The binder covers a patch of helices and loops on a CobH/CbiC domain-containing protein from Alphaproteobacteria, of the precorrin-8X methylmutase family of cobalamin biosynthesis. This target surface mixes nonpolar side chains, charged residues and exposed backbone, and the binder is a 74-residue miniprotein with three helices.

Target sequence: MQNYIKDPNKIYKKSFDIISSEVNLEAFDDYHQKLITRVIHSCGDTSVMDDLFISKYAISEGLKSIRSDCKILTDSEMVRAGIMKKNLPRNKVECFLNNKDVQRIASMYNTTRSAAAVNLWKNYIKNSIIIIGNAPTALFRLIEIIKENNFIPSLIIAMPLGFVGAVESKEELIDLHNSLNLNIITIRGRRGGSAMACAAMNAIGLIYNNE

Starting binder sequence: GFEGLTPDDRDELINYQSHNRIEAYAYRLAASLGIPEIWIVLDAIRRRFAAFAAANDLSPAETFRRFAELLESQ

Here is the predicted structure of the unmutated complex.
Amino acid sequence: MQNYIKDPNKIYKKSFDIISSEVNLEAFDDYHQKLITRVIHSCGDTSVMDDLFISKYAISEGLKSIRSDCKILTDSEMVRAGIMKKNLPRNKVECFLNNKDVQRIASMYNTTRSAAAVNLWKNYIKNSIIIIGNAPTALFRLIEIIKENNFIPSLIIAMPLGFVGAVESKEELIDLHNSLNLNIITIRGRRGGSAMACAAMNAIGLIYNNE
Amino acid sequence: GFEGLTPDDRDELINYQSHNRIEAYAYRLAASLGIPEIWIVLDAIRRRFAAFAAANDLSPAETFRRFAELLESQ
């Protein structure tokens, strides 16, 4: 067996040192550095920097929303469960996939449960933080609701993944974010997932709690 | 400070690793079943996760880790 680092503290520090050697973090302010490093760390791949898109006010508007006791809406229970609530004691993190109406809505409109559940967000979207870690159809549906109702969330962390719809939904979000006055954090391409989505939100929560 | 890991920092690392393992399993399952889209499989897996979490009185991080191990053992 090859020798390996066993101490979790040394593993974490070594990971940060590797990230710092591969990414010019000095080009970013402290808050962006904290978010970027956690996203990279969550996937173990510094190449994610090539695809990461953070709109100008994403972190500051996220912090402002947290201070105002915003609700945090997630597309999946895995994302909800992955949020470090200790840093966000006054912010409820909600996932509506278990709501009794979701399966009926999904069947009625022949869509995914994640997209169906987004319809239940309507009364909560304004000034919320929204986190999508899995389903492109949830992101497409969110964009539709924003356009139809002018309900503007404070921040959208959009990390859907896969071959069908992930690229397209994220590009549509990026293309529209200025005209719809949206603050967004996303990653271009087919990669995404609940780990990166949680990492981005947890970084903002840590900044709020400690900085 | 950044000096040493707290239990919550270790839980954060386990959390992300476990999410990645569950999603890797979903890709493999989708491929083996000929399902063209991972998030369809992930929807089914998320239902299993909820049932697993309800049946086991574990911390969030440990729930993720054990669920990932369960999936990988199949």

All structures and binding outcomes here are computational predictions, and none comes from an assay. Each step edits the reference, meaning the best design so far, and is compared with it.

## Step 1: Phe2Arg and Asp43Leu

Problem: Binder Phe2, in the opening loop, rests against target Tyr12, and Asp43 in helix 2 forms a salt bridge with target Arg113. What do Phe2Arg and Asp43Leu do together?

Solution: Computed binding goes down sharply, and the binder can no longer be placed reliably. Losing the salt bridge while adding a positive charge may be costly, but the two effects cannot be separated.

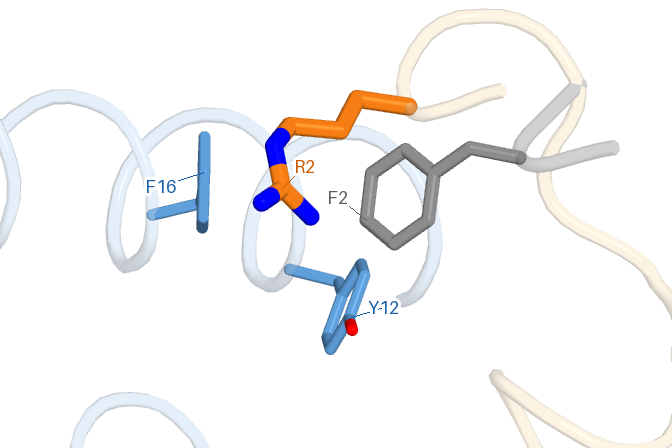
Phe2Arg near target Tyr12 and Phe16, with the old side chain gray, the new one orange and target residues blue. Each close-up shows one of several predicted models, with close polar atoms joined by dashes; the text counts only contacts that most of the models share.

## Step 2: Leu13Tyr

Problem: Leu13, in binder helix 1, lies against target Tyr12 and His41. How does the aromatic replacement Leu13Tyr fare?

Solution: Computed binding stays about level, so the reference keeps leucine. Tyrosine touches the same target residues, which suggests that its ring adds little to the packing.

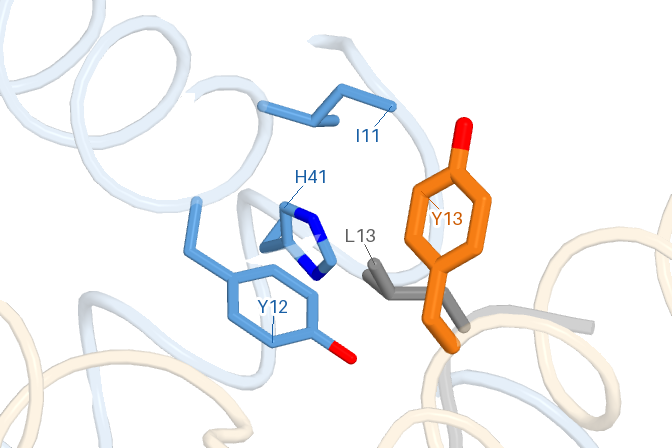
Leu13Tyr beside target Ile11, Tyr12 and His41.

## Step 3: Tyr16Arg and Glu37Gln

Problem: Tyr16 in binder helix 1 sits against target Ser42, Ala195, Cys198 and Ala199 and hydrogen-bonds to Asn202. Binder Glu37, in a loop, touches target Val164 and bonds to its backbone. What follows from Tyr16Arg with Glu37Gln?

Solution: Computed binding goes down, and no dependable arrangement of the complex emerges. Charged arginine is plausibly a poor substitute for a ring among small, mostly nonpolar residues, though Glu37Gln may contribute.

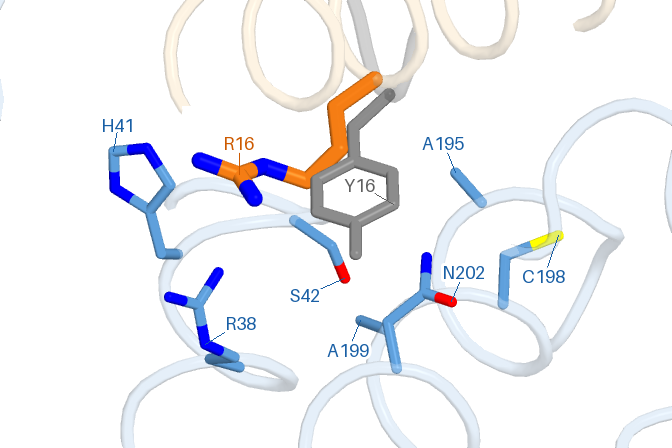
Tyr16Arg with target Ser42, Ala195, Cys198, Ala199 and Asn202.

## Step 4: Asn15Ile and Ile38Val

Problem: Asn15 in binder helix 1 hydrogen-bonds to the backbone of target Gly82, while Ile38 in helix 2 contacts target Leu161. What happens with Asn15Ile and Ile38Val?

Solution: Computed binding goes up by a wide margin, and both edits enter the reference. Binder Ile15 only grazes target Ala81, Gly82 and Met84, and Val38 still meets target Leu161. The binder's opening loop also changes partners. These modest contacts do not explain so large a gain, and neither edit can be credited alone.

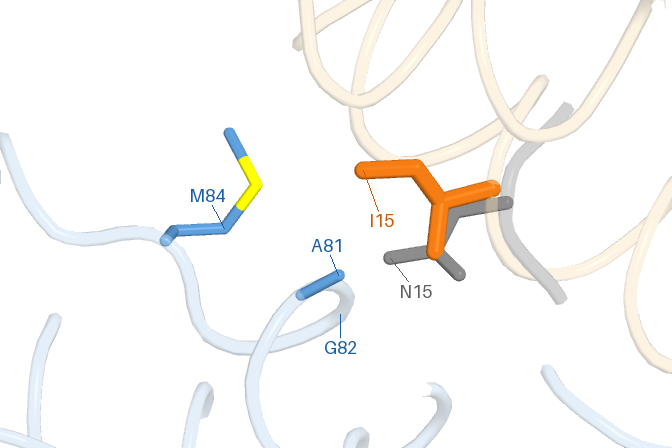
Asn15Ile next to target Ala81, Gly82 and Met84.

## Step 5: Leu5Asp and His19Asn

Problem: Binder Leu5, in the opening loop, now touches target Phe16, Gln33 and Lys34, and its backbone bonds to target Thr37. His19 in helix 1 contacts target Met78, Ser194 and Ala195, hydrogen-bonding to Ser194 and the Met78 backbone. How do Leu5Asp and His19Asn compare?

Solution: With this pair, computed binding goes down. Binder Asp5 finds no lasting partner, and Asn19 stays against target Ser194 and Ala195 without the hydrogen bonds. Lost nonpolar packing in the loop or an unsatisfied amide at position 19 could be responsible.

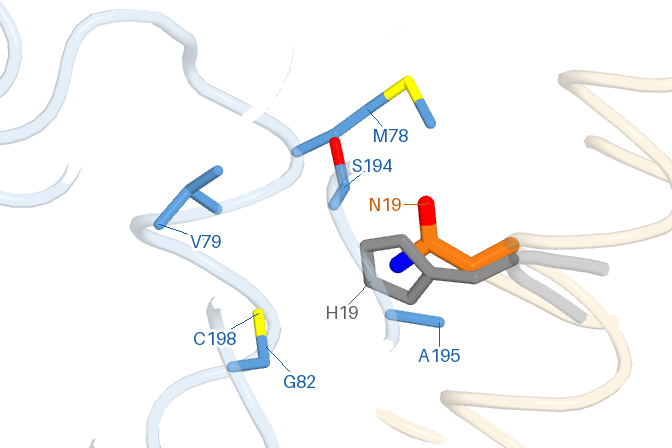
His19Asn among target Met78, Ser194 and Ala195.

## Step 6: Phe64Lys

Problem: From binder helix 3, Phe64 covers target Met78, Ala81 and Gly82. What is the effect of Phe64Lys?

Solution: Computed binding goes down steeply, leaving the binder's position uncertain. This nonpolar patch probably needs the broad face of a ring, and it offers little to compensate a lysine's charge.

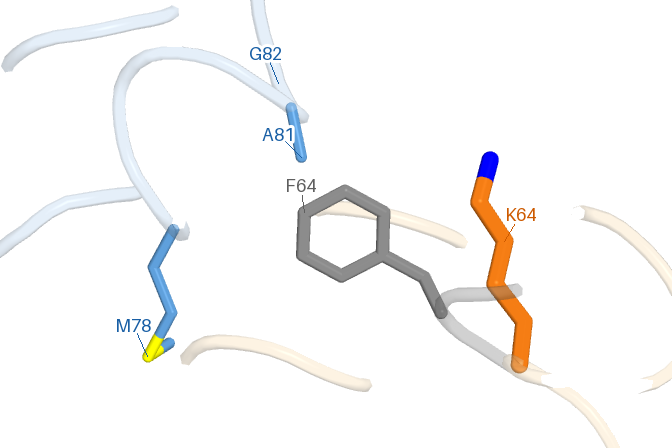
Phe64Lys at target Met78, Ala81 and Gly82.

## Step 7: Trp39Glu

Problem: Trp39 in binder helix 2 leans on target Thr112 and Pro136. What does Trp39Glu, a smaller and acidic replacement, do?

Solution: Computed binding goes up strongly, and Glu39 joins the reference. It fits against target Ala135, Pro136 and Thr137, hydrogen-bonding to both the side chain and the backbone of Thr137. A target helix begins here, and the free backbone NH groups of a first helical turn generally welcome a carboxylate. That match is the likely source of the gain.

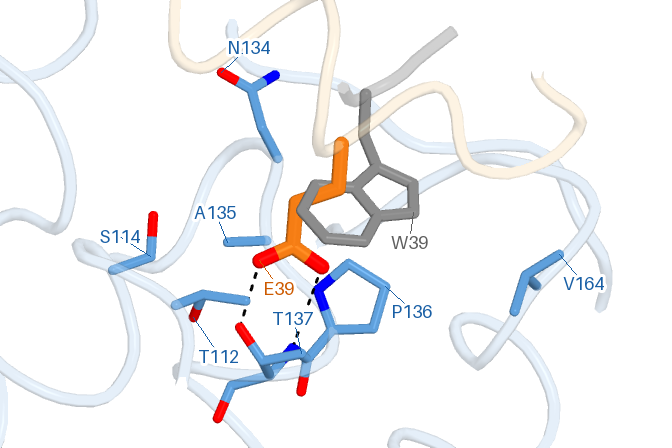
Trp39Glu with target Thr112, Ala135, Pro136 and Thr137.

## Step 8: His19Ala and Arg46Asp

Problem: Binder His19 touches target Met78 and Ala195 and bonds to Ser194. Arg46, in binder helix 2, makes a salt bridge with target Asp75, touches Ser76 and hydrogen-bonds to Ser114. Where do His19Ala and Arg46Asp lead?

Solution: Computed binding goes up, and both edits are carried forward. Binder Ala19 only brushes the histidine's former neighbors. Asp46 lies against target Ser76 and Glu77 and hydrogen-bonds to the backbone of Glu77 and Met78. A carboxylate again meets the start of a target helix, which may outweigh the lost bonds, although relief of crowding at position 19 could also matter.

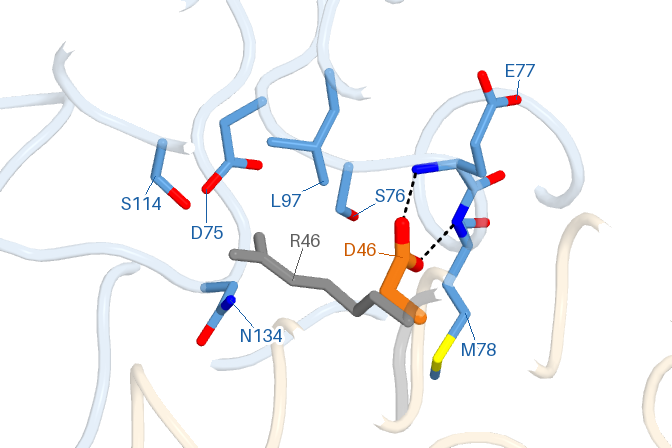
Arg46Asp near target Asp75, Ser76, Glu77, Met78 and Ser114.

## Step 9: Gly1Met and Phe2Ser

Problem: At the binder's N-terminus, Gly1 skims target Lys34 and Phe2 now rests on target Phe16. What comes of Gly1Met with Phe2Ser?

Solution: Computed binding is essentially unchanged, and the reference stands. Binder Met1 just reaches target Gln33, while Ser2 has no consistent contact. The ring at position 2 appears to contribute little.

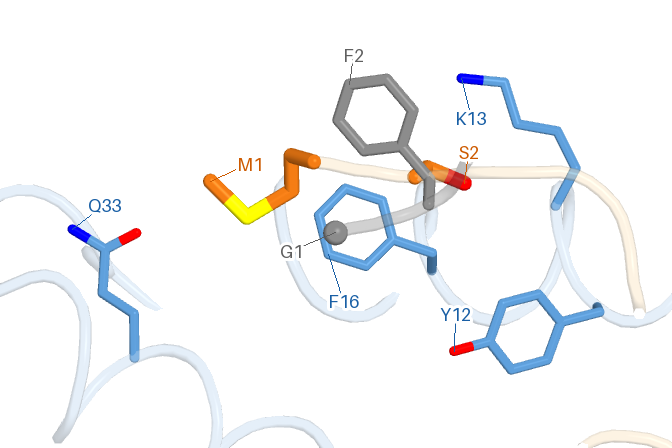
Gly1Met and Phe2Ser with target Tyr12, Lys13, Phe16 and Gln33.

## Step 10: Phe2Tyr and Ala50Leu

Problem: Binder Phe2 contacts target Phe16, and Ala50 in helix 2 contacts target Glu77. How does the design respond to Phe2Tyr and Ala50Leu?

Solution: Computed binding holds steady, so neither edit is kept. Tyr2 spreads over target Tyr12, Lys13 and Phe16, and Leu50 reaches target Asn98 as well as Glu77. The added contacts may be too peripheral to matter.

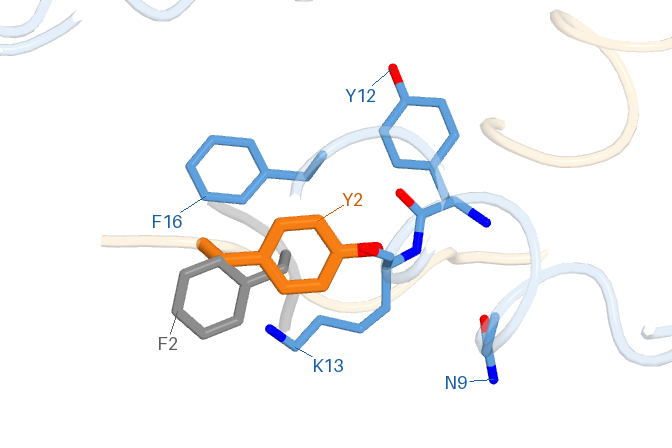
Phe2Tyr beside target Asn9, Tyr12, Lys13 and Phe16.

## Step 11: Phe2Tyr and Tyr27Glu

Problem: Tyr27 in binder helix 1 lies along the target loop of Leu161, Gly162 and Phe163, bonding to the Gly162 backbone. Binder Phe2 still meets target Phe16. What if Tyr27Glu accompanies Phe2Tyr?

Solution: There is little change in computed binding, and the reference stays. Glu27 makes only faint contact with target Leu161, as does Tyr2 with target Phe16. Binder Glu23 gains packing against target Met78 and Ser194, so the ring at position 27 may be either dispensable or compensated for.

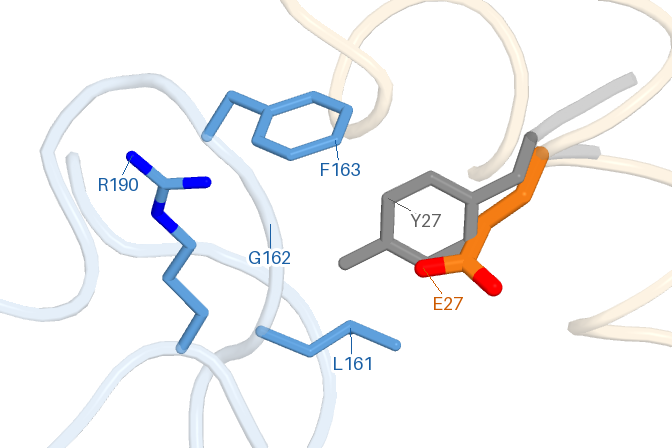
Tyr27Glu by target Leu161, Gly162, Phe163 and Arg190.

## Step 12: Phe2Ser and Ala19Arg

Problem: Binder Ala19 lightly touches target Met78, Ser194 and Ala195, and Phe2 sits on target Phe16. What results from Phe2Ser with Ala19Arg?

Solution: Computed binding goes down. Arg19 hydrogen-bonds to target Ser194 and the Met78 backbone and presses against Ala195 and Cys198, but binder Tyr16 loses its contact with target Cys198 and its bond to Asn202. Since Phe2Ser is tolerated in step 9, the likelier cause is the long arginine disturbing Tyr16. New bonds can come at a neighbor's expense.

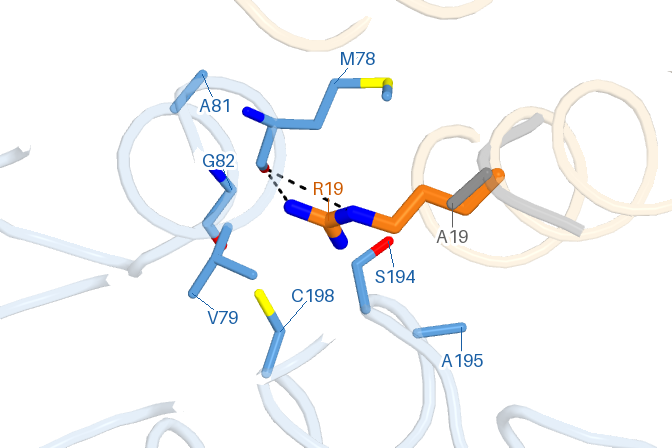
Ala19Arg among target Met78, Ser194, Ala195 and Cys198.

## Step 13: Phe2Leu and Glu3Asp

Problem: In the binder's opening loop, Phe2 touches target Phe16 and Glu3 has no regular partner. What do Phe2Leu and Glu3Asp bring?

Solution: Computed binding remains about the same, and the reference is retained. Neither new residue settles on the target, consistent with a loop tip that carries little of the interface.

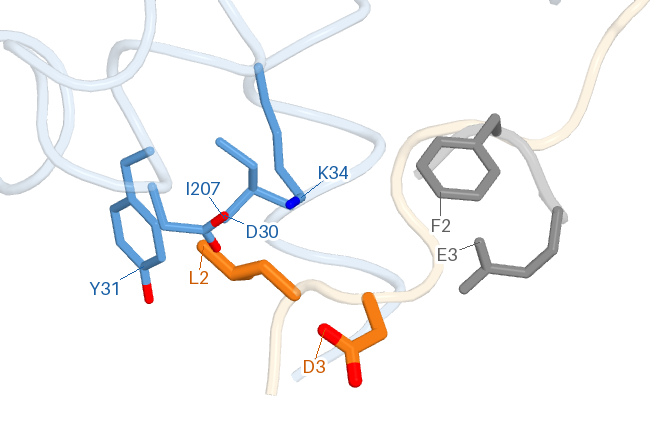
Phe2Leu and Glu3Asp, with the old binder overlaid on the new pose, and target Asp30, Tyr31, Lys34 and Ile207.

## Step 14: Asp43Tyr

Problem: Asp43 in binder helix 2 pairs its charge with target Arg113. How does Asp43Tyr fare?

Solution: Computed binding hardly moves, so aspartate stays. Tyr43 lies against target Leu97 and Arg113, while binder Arg47 leaves the like-charged Arg113 and hydrogen-bonds to target Asn98. New packing and reduced repulsion may offset the missing salt bridge.

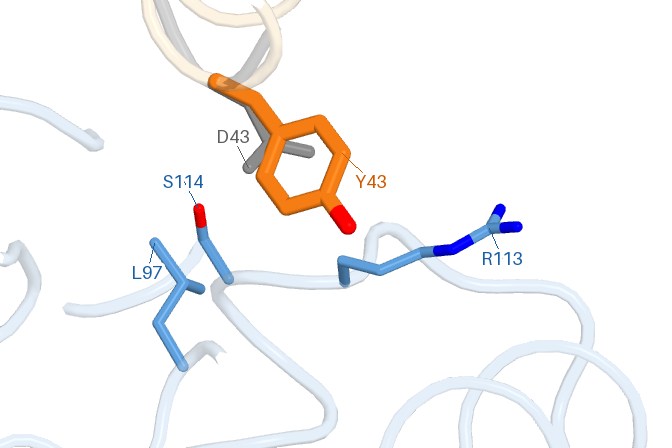
Asp43Tyr with target Leu97, Arg113 and Ser114.

## Step 15: Glu23Thr and Ala50Leu

Problem: Glu23 in binder helix 1 touches target Gly193 and hydrogen-bonds to the backbone and side chain of Ser194. Binder Ala50 meets target Glu77. What is the outcome of Glu23Thr with Ala50Leu?

Solution: The pair leaves computed binding roughly where it is, and is not adopted. Thr23 lacks those bonds and only grazes target Leu161. Leu50 again adds target Asn98, and binder Arg10 gains a bond to target Asn9. Either the Glu23 bonds are worth little or these gains balance them.

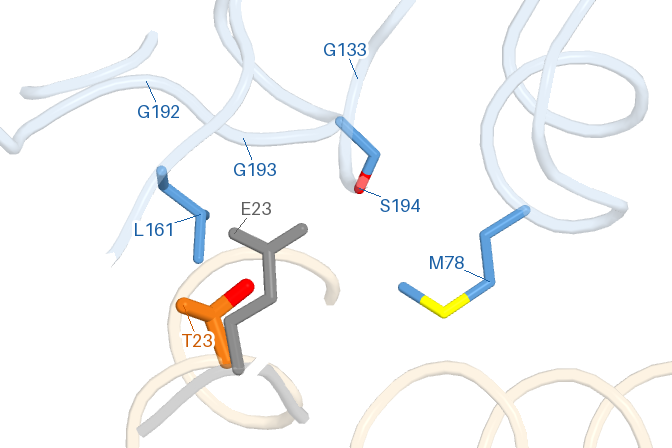
Glu23Thr near target Leu161, Gly193 and Ser194.

## Step 16: Phe64Tyr

Problem: Binder Phe64 lies over target Met78, Ala81 and Gly82. What does the added hydroxyl of Phe64Tyr do?

Solution: Computed binding is much the same, and phenylalanine remains. Tyr64 still covers target Met78 and Ala81 and adds a hydrogen bond to the Met78 backbone. Set beside Phe64Lys, this suggests that the ring does the work.

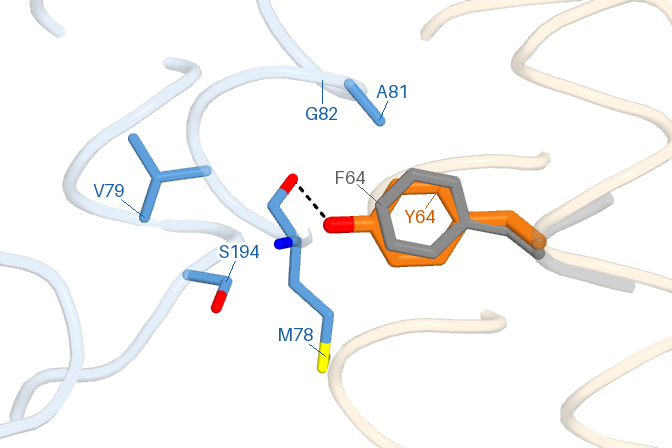
Phe64Tyr at target Met78, Ala81 and Gly82.

## What the target wants

The best design overall is the reference from step 8, carrying Asn15Ile, His19Ala, Ile38Val, Trp39Glu and Arg46Asp. Its computed binding is far above that of the start, and its interface is predicted with confidence.

Final binder sequence: GFEGLTPDDRDELIIYQSANRIEAYAYRLAASLGIPEVEIVLDAIDRRFAAFAAANDLSPAETFRRFAELLESQ

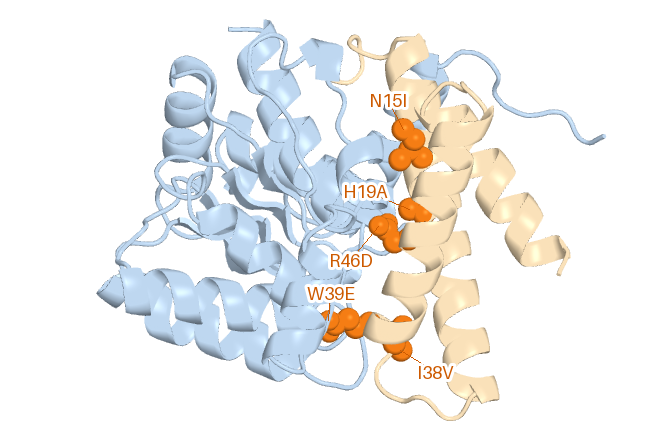
The whole final complex, with the target pale blue, the binder pale orange and side chains that differ from the start as orange spheres.

The predictions favor acidic binder side chains where target helices begin. The clearest case is Glu39 at target Thr137, while Asp46 at the backbone of target Glu77 and Met78 has support only alongside Ala19. They also favor an aromatic ring at binder position 64, over target Met78 and Ala81, and probably Tyr16 against target Cys198 and Asn202. The nonpolar binder residues Ile15 and Val38 are favored as a pair.

Binder positions 1, 2, 3, 13, 23, 27, 43 and 50 accept some substitutions with little predicted effect, even when contacts are gained or lost. The predictions argue against lysine at position 64 and, less certainly because the edits come in pairs, against arginine at 16 or 19, Leu5Asp with His19Asn, and Phe2Arg with Asp43Leu.